# Shaping a nanobody against a RelE/ParE family toxin

The target was a type II toxin-antitoxin system RelE/ParE family toxin from a Chloroflexota bacterium.

Target sequence: MPEVVYYETARGHEPVAVYVERLGRSGDKRDVAAILDLIVELEDRGSALRMPDARIIDRNARIFELRPRSHRIAYAEHGGCYVLLHAWRKQSQHLDRRALATAQRRLADWRDRHGEER

Starting nanobody, numbered sequentially: QVQLVESGGGLVQAGGSLRLSCAVSGRTISLFPMGWFRQAPGKEREFVAGIGLGGSSTYVADSAKGRFTISRDNAKNSVYLQMDSLKPEDTALYYCAADGRGLVDTLGNPEAYDYWGQGTQVTVSS

In silico complex, binder last:
Amino acid sequence: MPEVVYYETARGHEPVAVYVERLGRSGDKRDVAAILDLIVELEDRGSALRMPDARIIDRNARIFELRPRSHRIAYAEHGGCYVLLHAWRKQSQHLDRRALATAQRRLADWRDRHGEER
Amino acid sequence: QVQLVESGGGLVQAGGSLRLSCAVSGRTISLFPMGWFRQAPGKEREFVAGIGLGGSSTYVADSAKGRFTISRDNAKNSVYLQMDSLKPEDTALYYCAADGRGLVDTLGNPEAYDYWGQGTQVTVSS
């Protein structure tokens, strides 16, 4: 089973982990539980995870999103791991282009710093 | 099957140092909140240190602040407790715990942790 990791910047900041921690501090316990449950499902099922829990959002870069409740978490595979790149609150039924751009930038940063092979 | 195995305990003189390790097997749960607790004879189990979802989200109980450091090594699926400037009152059975369901709303609540190790004894002599 592929492992799941949080994206971290070169300086060690982990935006997705911080996002989830902020939800916990604000009292959004159902949302936190739903997010962590889908992270476990991603670790257990990998590419078998499908709608409504996950979908592809960039075919060229192979970026996907987890869909826990009103939250979205972009992820991609690198080096045998799923990297959780960016988390945001769903604003509409349409793909959030700014969120995708953030995920694309972070994936490129991660790959530049963690070696090749994917 | 998820297992937590503590190691690194032992006998040390006051002022000394120990490093406890908690190896997690059976699942990649280093992504979830983890904590160290301790229990001295005749006392209730008390929170010592915890590490949240982010690697920089750590908390150390007031009784250990400035002396103990918690850390995580995701590649080894392990959590560590570095204990410096040990005191006789630190003598206890130390437990590693993990929140595999994300139910911990504070790192100090033992009832929210789903998995527990068997403990490693730390004894600090005068």

All structures and binding changes described here were predicted by computer, and none was measured experimentally.

## The CDR loops

The first design carried p.Leu31Phe/p.Phe32Ile, swapping the order of aliphatic and aromatic side chains in the binder's CDR1. The starting nanobody could not be placed reliably on the toxin, so its residues had no known partners. The pair was predicted to weaken binding, and the placement stayed uncertain.

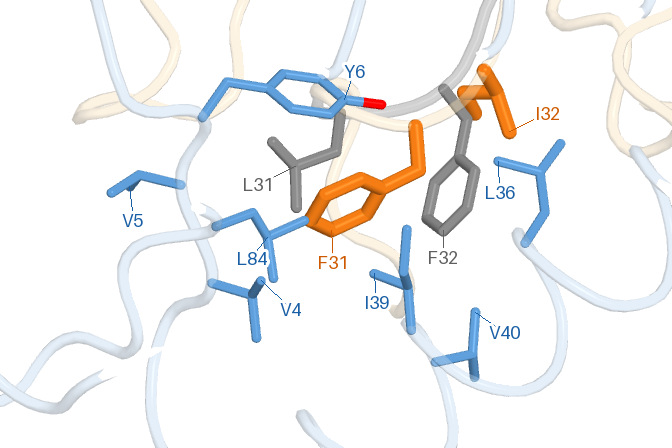
Binder substitutions p.Leu31Phe/p.Phe32Ile, with old side chains in gray, new ones in orange, and target residues including Tyr6, Leu36 and Ile39 in blue. Only one of the repeated predictions is pictured each time, with dashes for its possible hydrogen bonds; some don't hold up in repeat predictions, and the text doesn't count them.

Next, p.Arg27Pro/p.Gly55Asp put a rigid ring in CDR1 and an acid in CDR2. This design was inferior to the start by the score, with no dependable contacts to explain why.

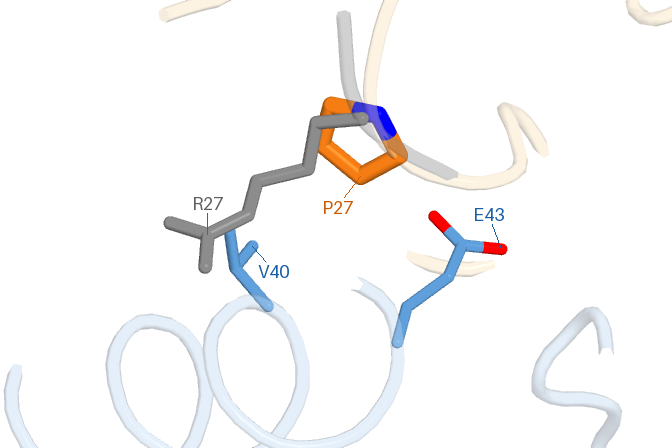
Binder p.Arg27Pro with target Val40 and Glu43, the old binder superposed on the new pose.

With p.Arg27Trp/p.Leu31Gly/p.Asp105Glu, CDR1 gained an aromatic ring and lost an aliphatic side chain, while a CDR3 acid grew longer. Predicted binding weakened, and no clear binding mode emerged.

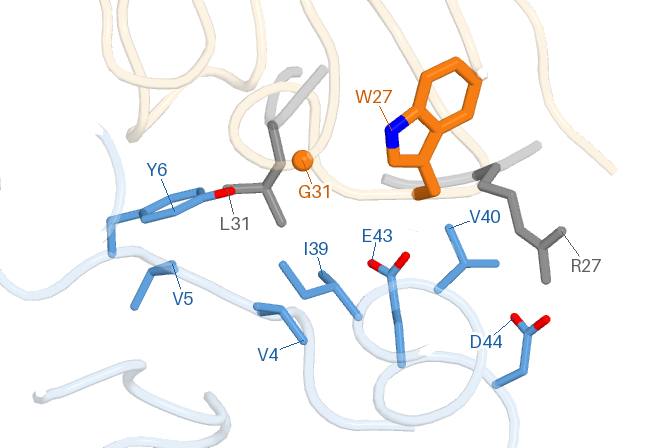
Binder p.Arg27Trp/p.Leu31Gly with target Tyr6, Val40, Glu43 and Asp44.

In CDR2, p.Gly52Asp/p.Leu53Met introduced a negative charge beside a flexible hydrophobic residue. The score rated the result inferior to the start, and its position on the toxin was unresolved.

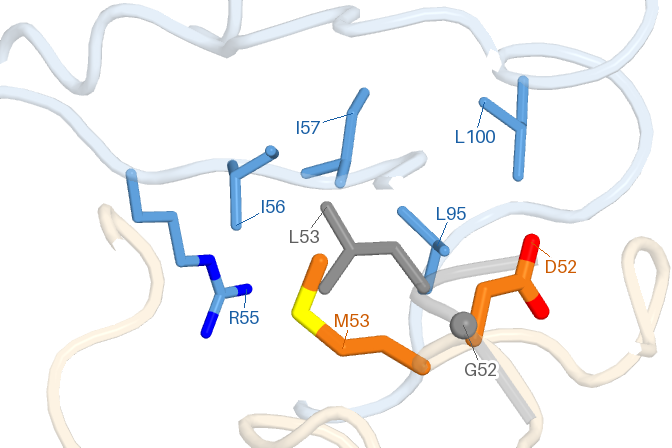
Binder p.Gly52Asp/p.Leu53Met with target Arg55, Ile56 and Ile57, the old binder superposed on the new pose.

The combination p.Arg27Ile/p.Leu53Ile/p.Gly55Met made CDR1 and CDR2 more hydrophobic. It was predicted to weaken binding, again without a trustworthy interface to interpret.

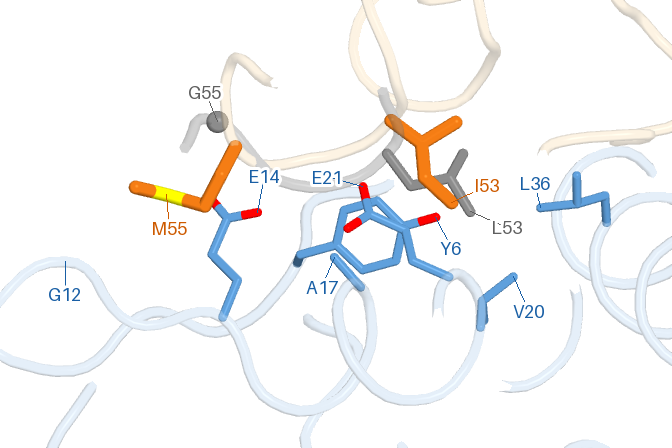
Binder p.Leu53Ile/p.Gly55Met with target Tyr6, Glu14, Val20 and Glu21.

Larger side chains entered both loops through p.Leu31Trp/p.Gly54Lys/p.Ser57Tyr. This design was inferior by the score and uncertain in its placement, leaving the starting nanobody as the best design so far.

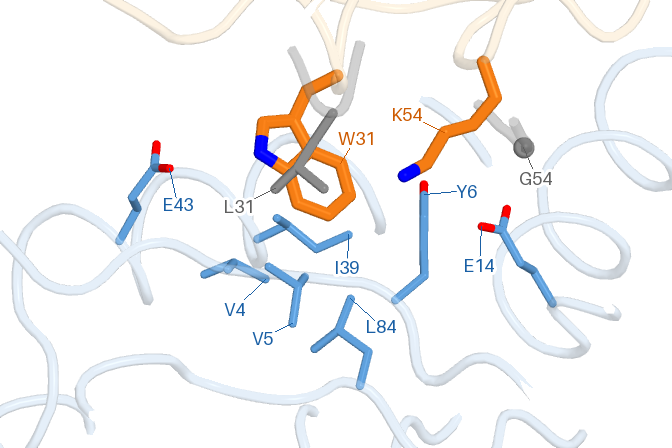
Binder p.Leu31Trp/p.Gly54Lys with target Tyr6, Glu14, Ile39 and Glu43.

The pair p.Thr28Ser/p.Gly102Ala removed a methyl group from CDR1 and added one to CDR3, at positions with no known partners. It was predicted to strengthen binding, and both substitutions were carried forward. The nanobody now had a credible pose, in which the backbone of its Ser28 hydrogen-bonded to Glu43 on a target helix. Binder Ala102 made no consistent contact. Either substitution may have favored a loop shape that fitted the toxin, but their effects could not be separated.

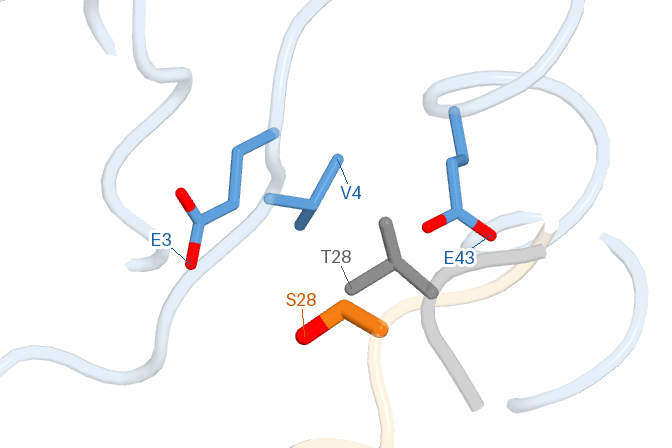
Binder p.Thr28Ser with target Glu3, Val4 and Glu43.

## CDR2 and the target's His13 to Glu21 stretch

The next design added p.Ser56Glu/p.Ser57Thr/p.Arg101Asn. The two CDR2 serines had only grazed target Glu21, whereas Arg101 in CDR3 had formed a salt bridge with target Asp37. Superior by the score, this became the best design so far.

Binder Glu56 lay against target His13 and hydrogen-bonded to it, also making backbone-mediated hydrogen bonds with target Glu14, despite their like charges. Binder Thr57 hydrogen-bonded to target Glu21, while Asn101 gave up the salt bridge and merely brushed target Val32 and Leu36. CDR1 changed too: its Arg27 gained salt bridges with target Glu43 and Asp44, its Ser28 bonded to the backbone of target Val4, and its Leu31 lost contacts with the target's Val4 to Tyr6 strand. The added polar contacts probably outweighed the losses, though no single substitution could be credited.

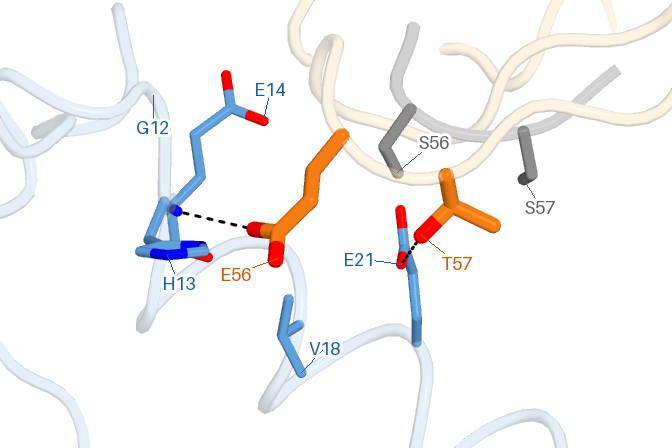
Binder p.Ser56Glu/p.Ser57Thr with target His13, Glu14 and Glu21.

On that background, p.Leu53Ser/p.Gly55Val altered two CDR2 contacts. Binder Leu53 had nestled against target Tyr6, Val20 and Glu21, bonding through its backbone to the glutamate, and the backbone of binder Gly55 had bonded to target Glu14. Binding was predicted to weaken greatly, and the pose became unreliable. Serine was probably too small and polar to replace leucine, and valine may have resisted a backbone shape open to glycine.

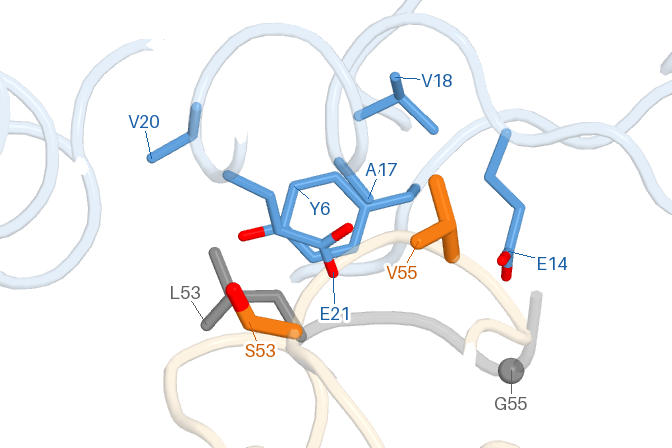
Binder p.Leu53Ser/p.Gly55Val overlaid on the earlier pose, with target Tyr6, Glu14, Val20 and Glu21.

In p.Glu56Ser/p.Thr57Pro/p.Asn101Tyr, the outgoing glutamate had engaged target His13 and Glu14, the threonine had bonded to target Glu21, and the asparagine had made only glancing contact. The design was far inferior by the score and could not be placed with confidence. Serine has less reach than glutamate, and proline lacks both a hydroxyl and a backbone NH, so lost hydrogen bonds were a plausible cause. Tyrosine's bulk may also have mattered.

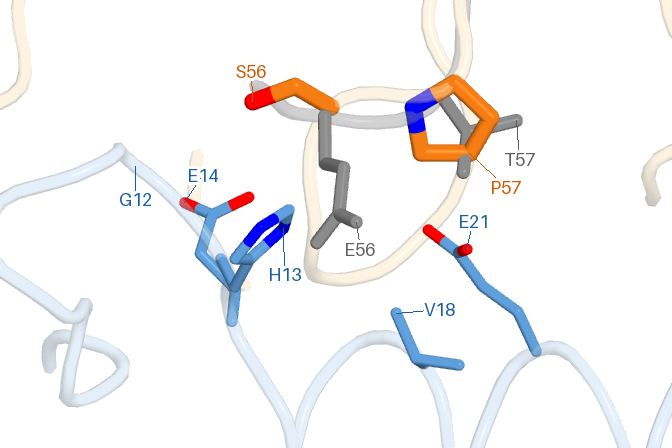
Binder p.Glu56Ser/p.Thr57Pro overlaid on the earlier pose, with target His13, Glu14 and Glu21.

Two glycines acquired side chains in p.Gly26Tyr/p.Gly52Asn. Gly26 in CDR1 had skimmed target Met1, and Gly52 in CDR2 had skimmed target Glu21. The pair was predicted to weaken binding sharply, leaving no settled pose. Such light contacts did not explain the loss, although the loops may have needed glycine's compactness or flexibility.

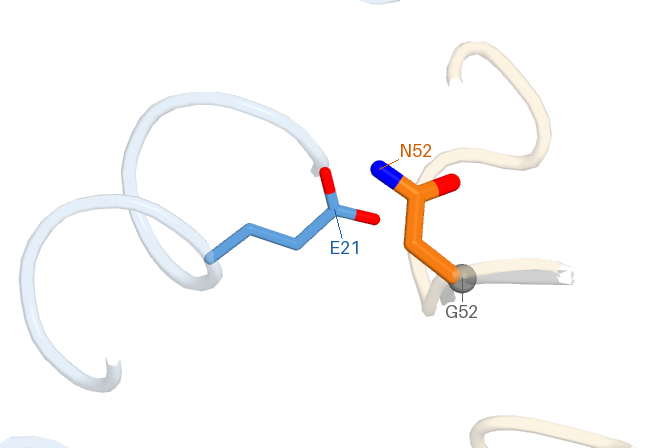
Binder p.Gly52Asn overlaid on the earlier pose, with target Glu21.

## CDR1 and CDR3 along the target's strand and helices

Another design combined p.Arg27Tyr/p.Ser30Gln/p.Glu56Gln. Binder Arg27 had paired with target Glu43 and Asp44, and binder Glu56 had engaged target His13 and Glu14. Binder Ser30 had hydrogen-bonded to target Val4 and Tyr6 while resting against the tyrosine. By the score, the result was far inferior to the best design so far, and its contacts were uncertain. Removing a positive charge beside two acids was a likely cost, and either glutamine may have disturbed the local hydrogen bonds.

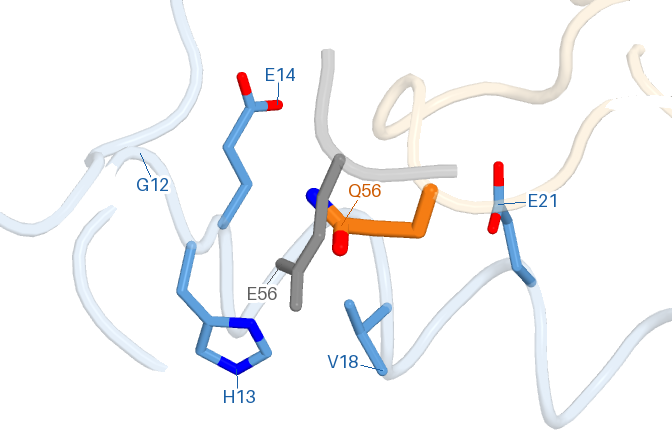
Binder p.Glu56Gln with target His13, Glu14 and Glu21.

The substitutions p.Leu31Arg/p.Gly54Val replaced a leucine that had leaned on target Ile39 and Val40 and a glycine that had lightly touched target Glu14, Ala17 and Glu21. Predicted binding weakened steeply, and the model lost its defined orientation. A charged arginine probably suited the hydrophobic helix face poorly, while valine may have crowded CDR2.

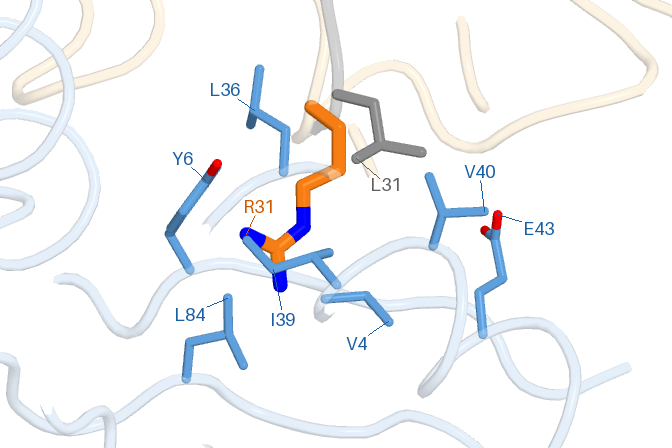
Binder p.Leu31Arg overlaid on the earlier pose, with target Leu36, Ile39 and Val40.

All three loops changed in p.Ser28Pro/p.Leu53Ile/p.Leu103Phe. Binder Ser28 had bonded to target Val4 and Glu43, Leu53 had covered target Tyr6, Val20 and Glu21, and Leu103 had rested on target Lys29 and Val32. The design proved far inferior by the score, with no reliable pose. Proline would have removed serine's hydrogen-bond donors, and the differently shaped hydrophobic side chains may have fitted less well than the leucines.

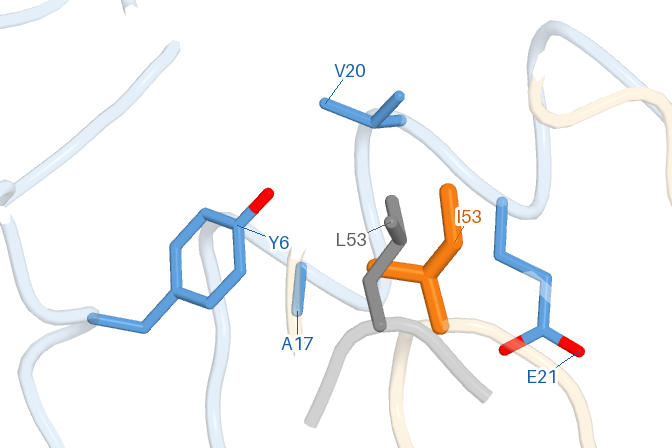
Binder p.Leu53Ile with target Tyr6, Ala17, Val20 and Glu21.

The set p.Pro33Val/p.Ala102Gly/p.Asp105Glu replaced a CDR1 proline, restored a CDR3 glycine and lengthened a nearby acid. Binder Pro33 and Asp105 had lacked consistent contacts, and Ala102 had only brushed target Val32 and Leu36. These substitutions were predicted to strengthen binding greatly, and all were kept.

Binder Val33 still had no steady partner, Gly102 kept the same light contacts, and Glu105 just reached target Gly24, Arg25 and Lys29. Its neighbor Val104 now pressed against target Arg25. These modest changes did not fully explain so large a gain. The loops may have settled better, with the longer acid nearer the target's positive charges. Yet p.Asp105Glu had also appeared in an inferior design, so any benefit from it may have depended on context.

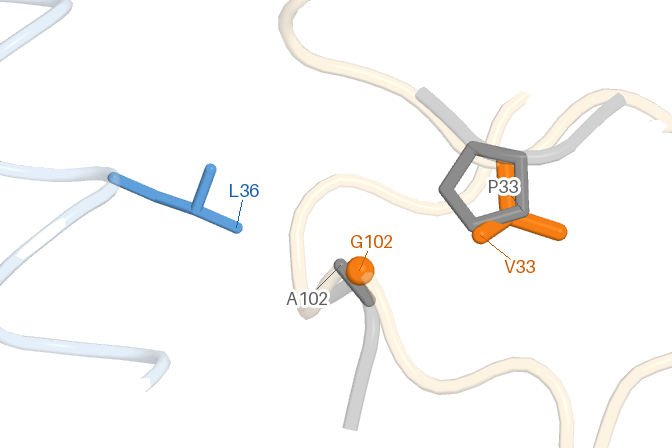
Binder p.Pro33Val/p.Ala102Gly with target Leu36.

## The interface as a whole

That design was the best overall, far superior to the start by the score and with a confidently predicted interface. It carried p.Thr28Ser/p.Pro33Val/p.Ser56Glu/p.Ser57Thr/p.Arg101Asn/p.Asp105Glu.

Final nanobody: QVQLVESGGGLVQAGGSLRLSCAVSGRSISLFVMGWFRQAPGKEREFVAGIGLGGETTYVADSAKGRFTISRDNAKNSVYLQMDSLKPEDTALYYCAADGNGLVETLGNPEAYDYWGQGTQVTVSS

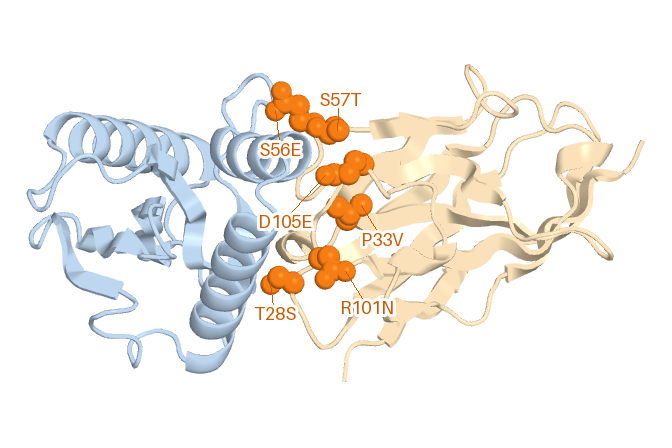
The final complex, with the target in pale blue, the binder in pale orange and side chains that differ from the start as orange spheres.

In CDR1, the predictions favored a positive residue at 27 facing target Glu43 and Asp44, small hydrogen-bonding side chains at 28 and 30 along the target strand, and leucine at 31 on target Leu36, Ile39 and Val40. In CDR2, they favored leucine at 53 against target Tyr6 and Val20, with polar Glu56, Thr57 and Tyr59 bonding to target His13, Glu21 and Arg25, respectively. In CDR3, aliphatic Leu103 lay on target Lys29 and Val32, and Val104 on target Glu21 and Arg25.

The predictions disfavored designs that enlarged binder glycines 26, 52, 54 or 55, put proline at hydrogen-bonding positions, removed the charge at 27, or made the interface leucines polar or differently shaped. Because substitutions always came in groups, each single-position preference remained an inference.